The antibody Fv reviewed here covered a largely acidic helical surface of Archease, together with a neighbouring strand lined with glutamates and lysines.

Archease: MPFRYLPHTADAEFIAEGNSWEEVFSESAKAMLSIMCDLKRVEGKIEKEIELKAKSREDLLHDFLDELLYIFETENLIFKEFKLEIEDTRLRCKCYGERFDPKKHEAGGLVKAVTYHNLKTWEERGKKFARVVLDL

Starting Fv: VH: QVQLVQSGAEVAKPGTSVKLSCKASGYDDTFEVIQWVKQRPGQGLEWIGTIIPLNGRTGYAQKFQGKATLTADKSSKTVYMHLSSLASEDSAVYYCARPGLSRRGGLAYWGQGTSVTVSS VL: DIVMTQSHLSMSTSLGDPVSITCKASQDINLDLAWYQQKPGQSPRRLIYSADTRSIGVPDRFTGSGAGTDFTFTISSVQAEDLAVYYCQQLRREPYTFGGGTKLEIK

Structure prediction before any mutation:
């Protein structure tokens, strides 16, 4: 008998970058939600507002991404565009998207959780960065 | 603005059950997450559980597992709480409530409460 | 479960005086704490959320502070209409538990 490959679960990890923390948070949201569907097929028909505070920027990013997963579950909304205002560790976001349709949006994988594992934000040579690990 | 209107007072005998309702209004295309809170006479607030009407997912405090059952009717924007095997300690006011812009901001909107009295 | 502790069941104060009510969480809840006021015969009303943000229409004399496990609710100058029971609630993790409440009384 030859060999057999076993199923394995891989976590997803991304690094987002931008010229502002608003851009980094926006790209982080898009990176996470792109696992779940084809965001190019999402239309910005519905606006949802989010308001968050946390003790640190890392906690704020975690809670922001976690809130997007929560809204997906509770309201069946998926977003493609984020107009963020971040002041220190406070956040307001106007999120634009629509009701999720698995066929229209070409449903992808499930994101079970946003983890704290290797969660980091930093600055380097005038750019801002975030690293996030997702539990799939 | 969001309004939560609860069903009227209930008087019930021990060992029976009661079904309370909470109707949400003032939403346009928005989804509702409804949470329930118990308050016995002269006592504090106790979190019972939560329901997501869209998919019916529930979460309960362990104390209320098997005592309370939450269901939802999306078309009427109404959530129900079934209390089973009623006993004197179930005599309380029961509130439904929901968060504002973020669940982490707490319960922004509260129903008027429904009094349940369990007496023989 | 995260246990929320309000160490005083009741507090007496005089009109015009400041008062502070404390709330401790059994584990780190970040800033995910709300304060509620409940007057006799009424539903609770959220006054403060996210530890220090006043709800719309809440007077400036009501403030909140703290982070992590230790939180404080303050009324800078107590007025007659502030006679109520005050509850904290954590919103970090289900079940979203409340503190036991602190009743504010006027001497």
């Amino acid at each position: 008998m030859p060999f057999r490959y076993l199923p394995h679960t891989a976590d997803a990890e991304f690094i987002a970058e931008g010229n502002s923390w608003e851009e980094v948070f926006s790209e982080s949201a898009k990176a996470m939600l792109s696992i779940m569907c084809d965001l190019k097929r999402v239309e910005g028909k519905i606006e949802k507002e989010i308001e968050l505070k946390a003790k640190s920027r890392e906690d704020l990013l975690h809670d922001f991404l976690d809130e997007l997963l929560y809204i997906f579950e509770t309201e069946n909304l998926i977003f493609k565009e984020f107009k963020l205002e971040i002041e220190d560790t406070r956040l307001r976001c106007k999120c634009y998207g629509e009701r999720f349709d698995p066929k229209k949006h070409e449903a992808g994988g499930l994101v079970k959780a946003v983890t704290y594992h290797n969660l980091k934000t930093w600055e380097e040579r005038g750019k801002k960065f975030a690293r996030v690990v997702l539990d799939l | 603005q969001v309004q939560l209107v609860q069903s009227g007072a209930e008087v019930a005998k021990p060992g029976t059950s009661v079904k309370l309702s909470c109707k949400a209004s003032g939403y346009d295309d928005t989804f509702e997450v409804i949470q329930w809170v118990k308050q016995r006479p002269g006592q504090g607030l106790e979190w019972i559980g939560t329901i997501i009407p869209l998919n019916g997912r529930t979460g309960y405090a362990q104390k209320f597992q098997g005592k309370a059952t939450l269901t939802a009717d999306k078309s009427s924007k109404t959530v129900y709480m079934h209390l089973s095997s009623l006993a004197s300690e179930d005599s309380a006011v029961y509130y439904c409530a929901r968060p504002g812009l973020s669940r982490r901001g707490g319960l922004a909107y509260w129903g008027q409460g429904t009094s349940v009295t369990v007496s023989s | 479960d995260i246990v929320m502790t309000q160490s005083h069941l009741s507090m007496s104060t005089s009109l015009g005086d400041p008062v502070s009510i404390t709330c401790k969480a059994s584990q780190d809840i970040n800033l995910d704490l709300a304060w509620y006021q409940q007057k006799p015969g009424q539903s609770p009303r959220r006054l403060i959320y996210s530890a220090d943000t006043r709800s719309i229409g809440v007077p400036d004399r009501f403030t909140g502070s703290g982070a992590g496990t230790d939180f404080t609710f303050t009324i800078s100058s107590v007025q007659a209409e502030d006679l109520a029971v005050y509850y904290c609630q954590q919103l970090r993790r289900e079940p979203y538990t409340f503190g036991g409440g602190t009743k504010l009384e006027i001497k």

All structures and binding outcomes below were computed, and none was measured. Binder residues are marked HC (heavy chain) or LC (light chain), while unmarked residues belong to Archease, and numbering is sequential along each chain. Each variant was built on, and compared with, the template, meaning the best design up to that point.

## Variant 1: CDR-H2 and CDR-L2

HC I52R with LC D52Y underperformed the starting design badly in silico. HC Ile52 had rested against Glu73 and Thr74, and the arginine reached further, hydrogen-bonding to Tyr70 and Thr74 and pairing with Glu75. LC Tyr52 only leaned on Lys53, where the aspartate had formed a salt bridge. That loss, along with reduced packing around HC Arg52, may have outweighed the new bonds.

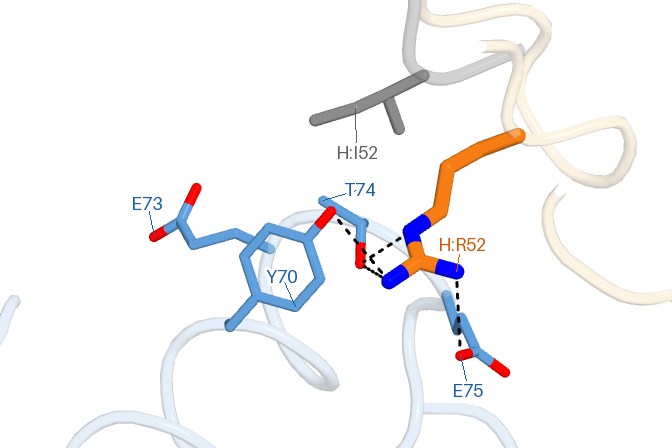
HC I52R beside Tyr70, Glu73, Thr74 and Glu75, with the old side chain gray, the new one orange and target residues blue. Throughout, dashed lines are the polar contacts of just the one model drawn; the description keeps to bonds found in a majority of the models.

## Variant 2: CDR-H1, CDR-H2 and CDR-L1

HC F31L/I52V/L54M with LC D28L underperformed in silico. The shorter HC Val52 kept Thr74 but no longer reached Glu73, and LC Leu28 gave up the aspartate's salt bridge to Lys55, both plausible costs. HC Met54 reproduced the leucine's contacts, while HC position 31 had no steady partner either way.

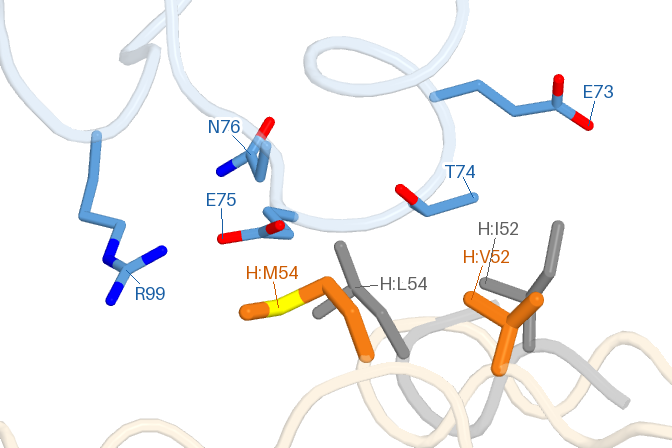
HC I52V/L54M near Glu73, Thr74, Glu75 and Asn76.

## Variant 3: CDR-H3 and CDR-L1

HC R103L with LC L31W fell far short of the template in silico. HC Arg103 had paired with Asp66 and Glu67, whereas leucine kept the packing on Tyr70 but bonded to Glu67 only through its backbone. LC Trp31 covered Lys53 to Lys55 as leucine had, though nearby LC contacts disappeared, perhaps displaced by its bulk.

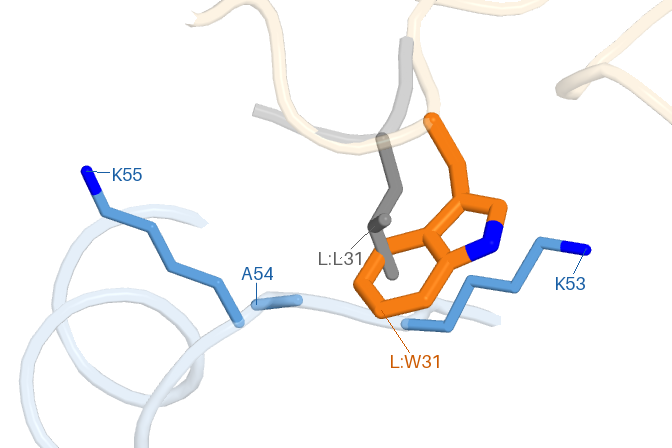
LC L31W against Lys53, Ala54 and Lys55.

## Variant 4: CDR-H1, CDR-H3 and CDR-L1

HC E32K/R103H with LC L31M outperformed the template in silico and replaced it. HC Glu32 had lacked a steady partner, but lysine packed on Thr74 and formed a salt bridge with Glu75, despite lying near Lys48. HC His103 traded the arginine's salt bridges for a hydrogen bond to Glu67 and stayed on Tyr70. LC Met31 retained Lys53 and Ala54. The charge reversal suited the acidic surface, although no swap was tested alone.

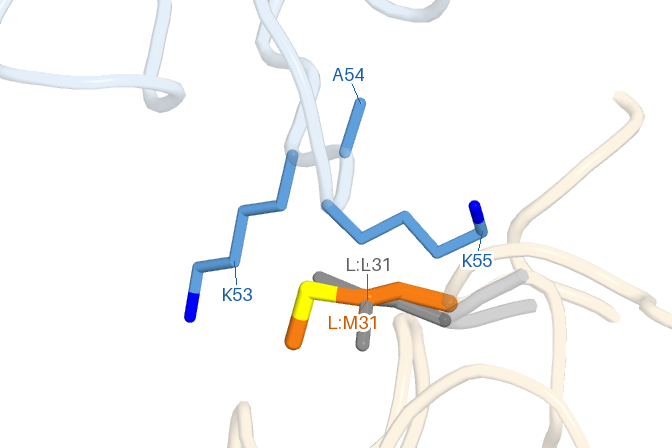
LC L31M alongside Lys53, Ala54 and Lys55.

## Variant 5: Across the HC loops

In silico, HC V33L/L54M/S102P/H103L underperformed the template. HC Ser102 and HC His103 had both hydrogen-bonded to Glu67. Proline packed on Leu52 instead, and leucine offered the carboxylate only its backbone, which probably served it less well. HC Leu33 kept the valine's partners, and HC Met54 shifted from Glu75 toward Thr74.

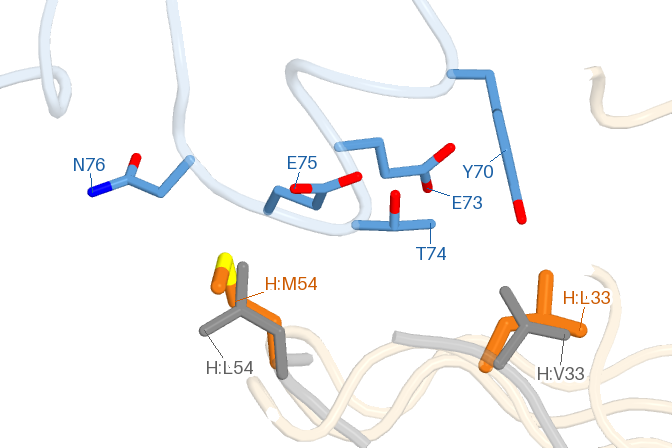
HC V33L/L54M with Tyr70, Glu73, Thr74, Glu75 and Asn76.

## Variant 6: CDR-H1, CDR-H3 and CDR-L3

HC K32R/S102G with LC R92L underperformed by a wide margin in silico. HC Arg32 preserved the Glu75 salt bridge but left Thr74, and glycine removed the HC Ser102 hydroxyl that had bonded to Glu67. LC Arg92 had paired with Asp63 and hydrogen-bonded to Tyr116, while leucine merely grazed the tyrosine. Stripping polar partners from the acidic helix was the likely cost.

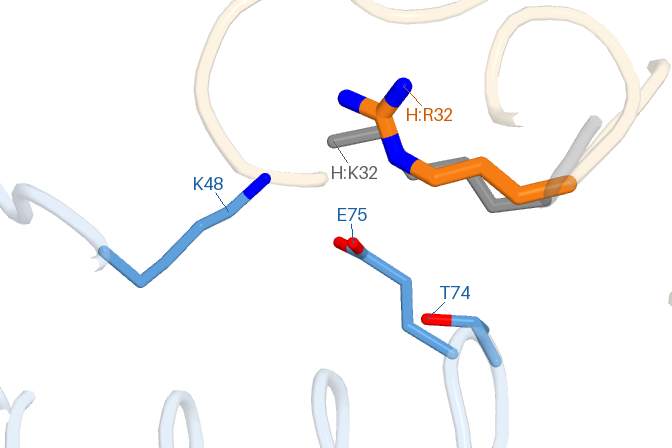
HC K32R near Lys48, Thr74 and Glu75.

## Variant 7: CDR-H2 and CDR-H3

HC R57K/R104E performed far below the template in silico. HC Lys57 kept the salt bridge to Glu73 but lost the arginine's packing. HC Arg104 had paired with Asp66, and glutamate put a negative charge beside both Asp63 and Asp66, making repulsion the simplest explanation.

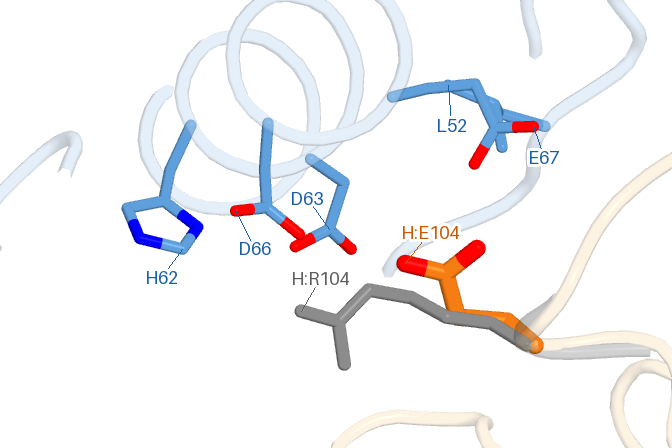
HC R104E facing His62, Asp63, Asp66 and Glu67.

## Variant 8: CDR-H1, CDR-H3 and CDR-L2

HC V33P/P99D/R104Y with LC S55D outperformed the template in silico, and all these swaps were carried forward. HC Tyr104 replaced the Asp66 salt bridge with a hydrogen bond and packed on Asp63, suggesting that a neutral donor with a broad ring could serve here. HC Pro33 kept Thr74 but left Tyr70, HC position 99 still only brushed Tyr70, and LC position 55 remained out of steady contact. HC Thr30 gained hydrogen bonds to Lys48 and Glu75, which may also have helped.

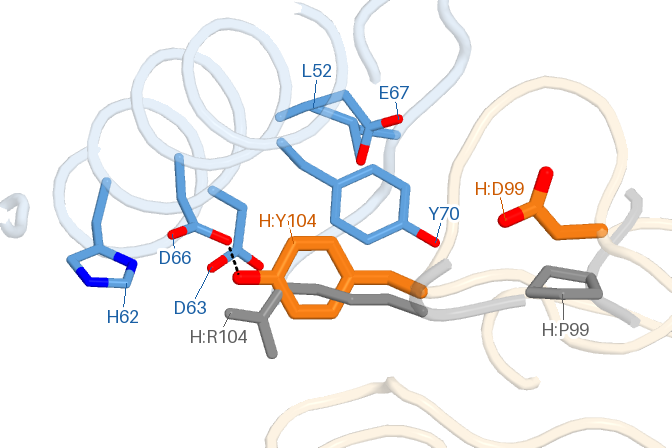
HC P99D/R104Y with Asp63, Asp66, Glu67 and Tyr70.

## Variant 9: CDR-H2, CDR-H3 and CDR-L1

HC N55T/D99G with LC D32Q underperformed in silico. LC Gln32 turned a like-charge encounter with Asp63 into a hydrogen bond, while LC Asn30 lost its own bond to that residue. HC position 55 stayed marginal, and HC Gly99 lost the aspartate's faint contact with Tyr70. These contacts did not clearly explain the decline.

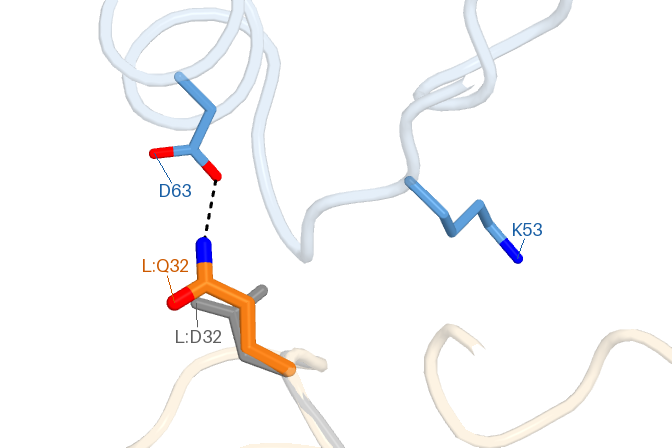
LC D32Q near Lys53 and Asp63.

## Variant 10: Across the HC loops

HC P33F/I52Y/S102K/Y104N underperformed heavily in silico. No reliable pose emerged, so the new contacts were unknown. Aromatic rings replaced compact side chains that had sat on Thr74 and may have crowded it. The swaps also removed the hydroxyls that had bonded to Asp66 and Glu67.

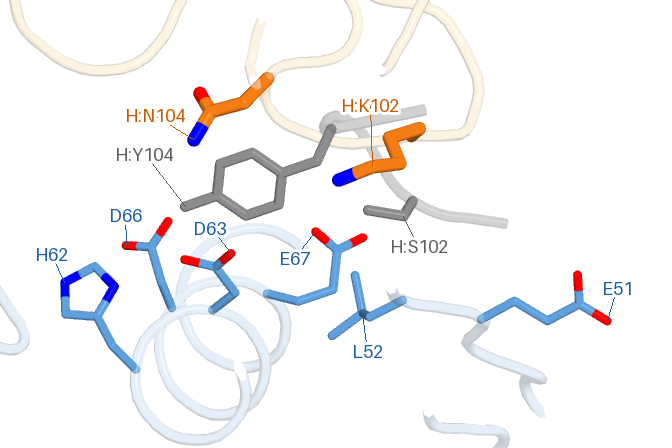
HC S102K/Y104N with Leu52, Asp63, Asp66 and Glu67.

## Variant 11: CDR-H1, CDR-H3 and CDR-L1

HC K32R/L101F/Y104R with LC D32F trailed the template by a large margin in silico. HC Phe101 still packed on Glu49 and Glu51 but lost the leucine's backbone-to-backbone hydrogen bond with Glu51. LC Phe32 settled on Asp63 in place of the like-charged aspartate, while LC Asn30 lost its hold on Ala54 and the Lys55 backbone. HC Arg32 gained salt bridges to Glu67 and Glu75, and HC Arg104 to Asp66, but these apparently could not offset the looser grip along the strand and its loop.

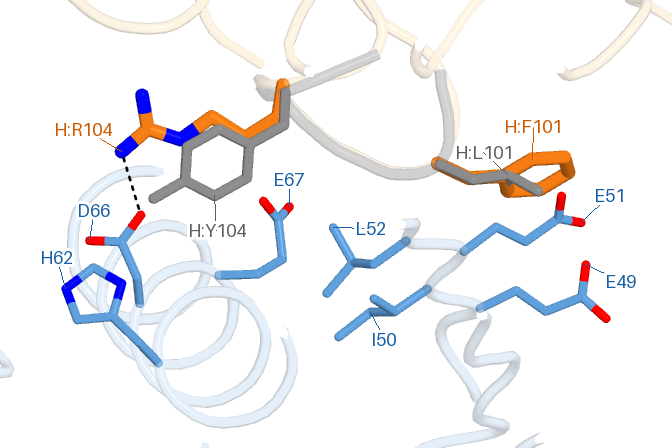
HC L101F/Y104R with Glu49, Glu51, Asp66 and Glu67.

## Variant 12: CDR-H3 and the LC

HC Y104H with LC D28P/Y49H/S50I underperformed in silico. The shorter HC His104 lost the tyrosine's packing on Asp63 and bond to Asp66, and LC Pro28 forfeited the Lys55 salt bridge. LC His49, in the framework, kept the hydrogen bond to Glu51 without the packing, and LC position 50 moved from Lys53 to Glu51. Any of these losses could have contributed.

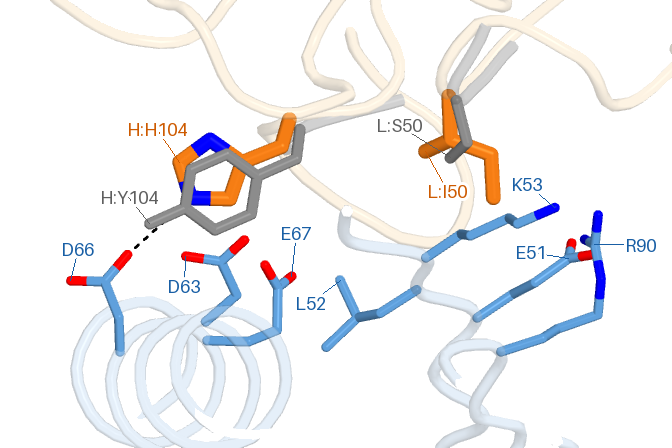
HC Y104H and LC S50I with Glu51, Lys53, Asp63 and Asp66.

## Variant 13: CDR-H1, CDR-H3 and CDR-L1

HC F31Q/H103I with LC N30D underperformed severely in silico and yielded no dependable pose. HC Phe31 had hardly met the target, but isoleucine could not reproduce the HC His103 side-chain bond to Glu67. LC Asp30 also introduced a negative charge where asparagine had contacted Asp59 and Asp63. The effects could not be separated.

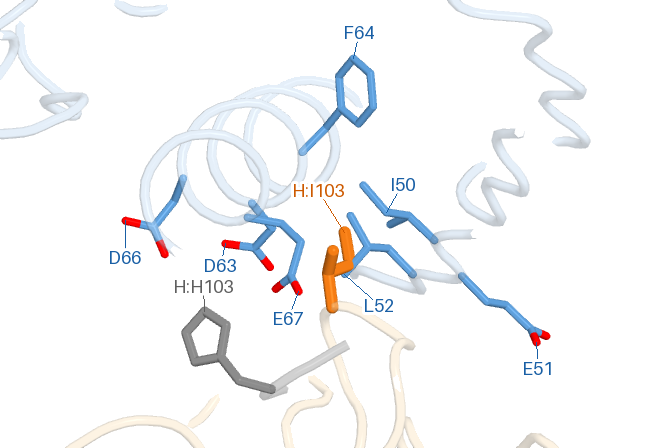
HC H103I, superimposed on the template's pose, near Asp63, Asp66 and Glu67.

## Variant 14: CDR-H3 and CDR-L1

HC D99H with LC D32S outperformed the template in silico and took its place. Where HC Asp99 had only skimmed Tyr70, histidine packed against it and formed a hydrogen bond. LC Ser32 made no steady contact but removed the negative charge beside Asp63. Either swap could have helped, and together they took acidic residues away from an acidic surface.

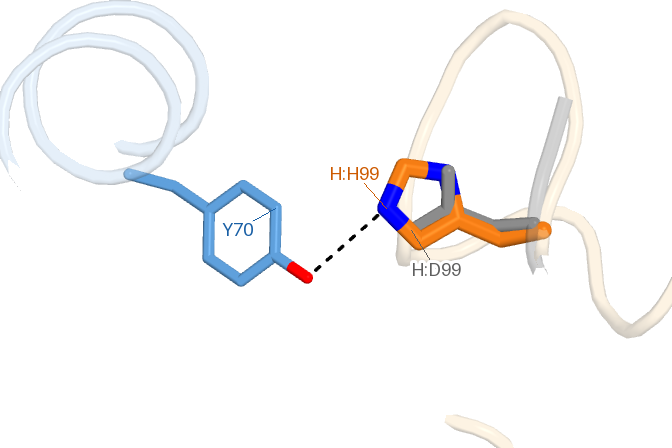
HC D99H beside Tyr70.

## Variant 15: CDR-H2 and CDR-L1

HC N55D with LC N30D matched the template in silico, roughly speaking, and was not retained. HC position 55 lost only a glancing contact with Glu73. LC Asp30 kept the asparagine's packing and its bond to the Lys55 backbone, but lost the Asp59 hydrogen bond and sat near the charges of Asp59 and Asp63. This tolerance suggested that LC N30D was not solely responsible in variant 13, although that template still carried LC Asp32.

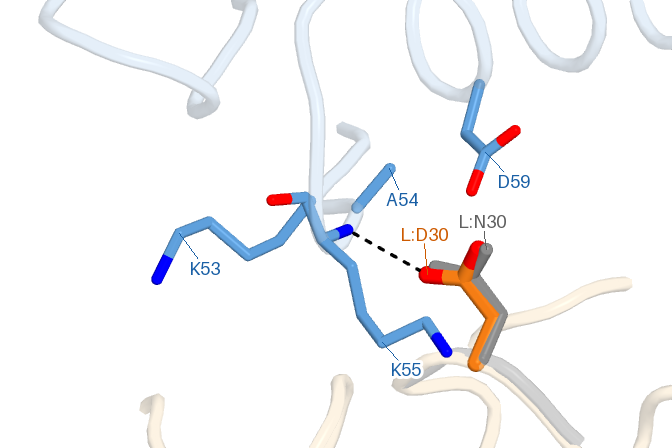
LC N30D with Lys53, Ala54, Lys55 and Asp59.

## Variant 16: CDR-H2 and CDR-L2

HC L54I with LC T53Q performed about level with the template in silico, which stayed unchanged. HC Ile54 covered Thr74, Glu75 and Asn76 as leucine had, and LC Gln53 preserved the threonine's hydrogen bond to Arg90. LC Asp52 lost its salt bridge to Arg90 at no evident cost.

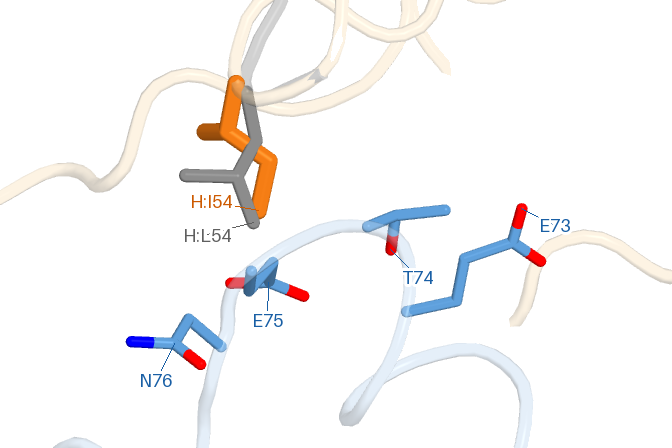
HC L54I against Glu73, Thr74, Glu75 and Asn76.

## The resulting design

Variant 14 was the best overall, far outperforming the starting Fv in silico with a confidently predicted interface. It carried HC E32K/V33P/P99H/R103H/R104Y and LC L31M/D32S/S55D.

Final Fv: VH: QVQLVQSGAEVAKPGTSVKLSCKASGYDDTFKPIQWVKQRPGQGLEWIGTIIPLNGRTGYAQKFQGKATLTADKSSKTVYMHLSSLASEDSAVYYCARHGLSHYGGLAYWGQGTSVTVSS VL: DIVMTQSHLSMSTSLGDPVSITCKASQDINMSLAWYQQKPGQSPRRLIYSADTRDIGVPDRFTGSGAGTDFTFTISSVQAEDLAVYYCQQLRREPYTFGGGTKLEIK

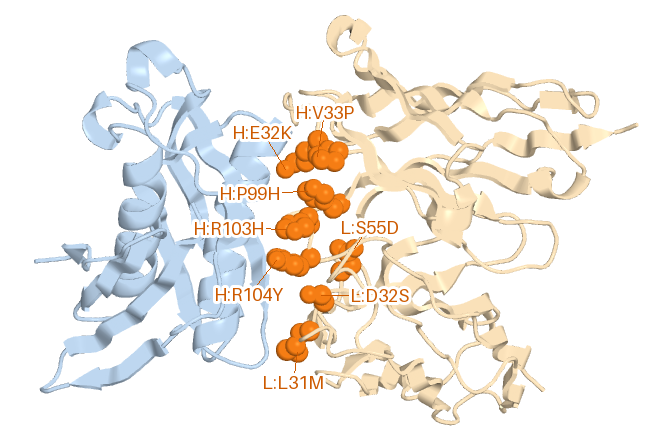
The final complex, with Archease pale blue, the Fv pale orange and side chains that differ from the start as orange spheres.

Because swaps came in groups, preferences at single positions remained inferences. Along the acidic helix, the predictions favored hydrogen-bond donors, especially rings that could also pack: HC His99 on Tyr70, HC Ser102 and HC His103 at Glu67, and HC Tyr104 at Asp63 and Asp66. They also favored positive partners around that core, namely HC Lys32 for Glu75, HC Arg57 for Glu73 and LC Arg92 for Asp63, with a small neutral residue at LC position 32.

Around Thr74, the favored designs used compact nonpolar residues: HC Pro33, HC Ile52 and leucine or isoleucine at HC position 54. Along the strand and its loop, they kept HC Leu101 with its backbone bond to Glu51, LC Tyr49 on Glu51, LC Met31 over Lys53 to Lys55, and LC Asp52 and LC Asp28 paired with those lysines.

The predictions disfavored variants with an acid at HC position 104, an aliphatic side chain at HC position 103, or bulky replacements at HC positions 33, 52 and 101 or LC positions 31 and 32. Added salt bridges did not ensure better predicted binding when existing packing and backbone bonds were lost.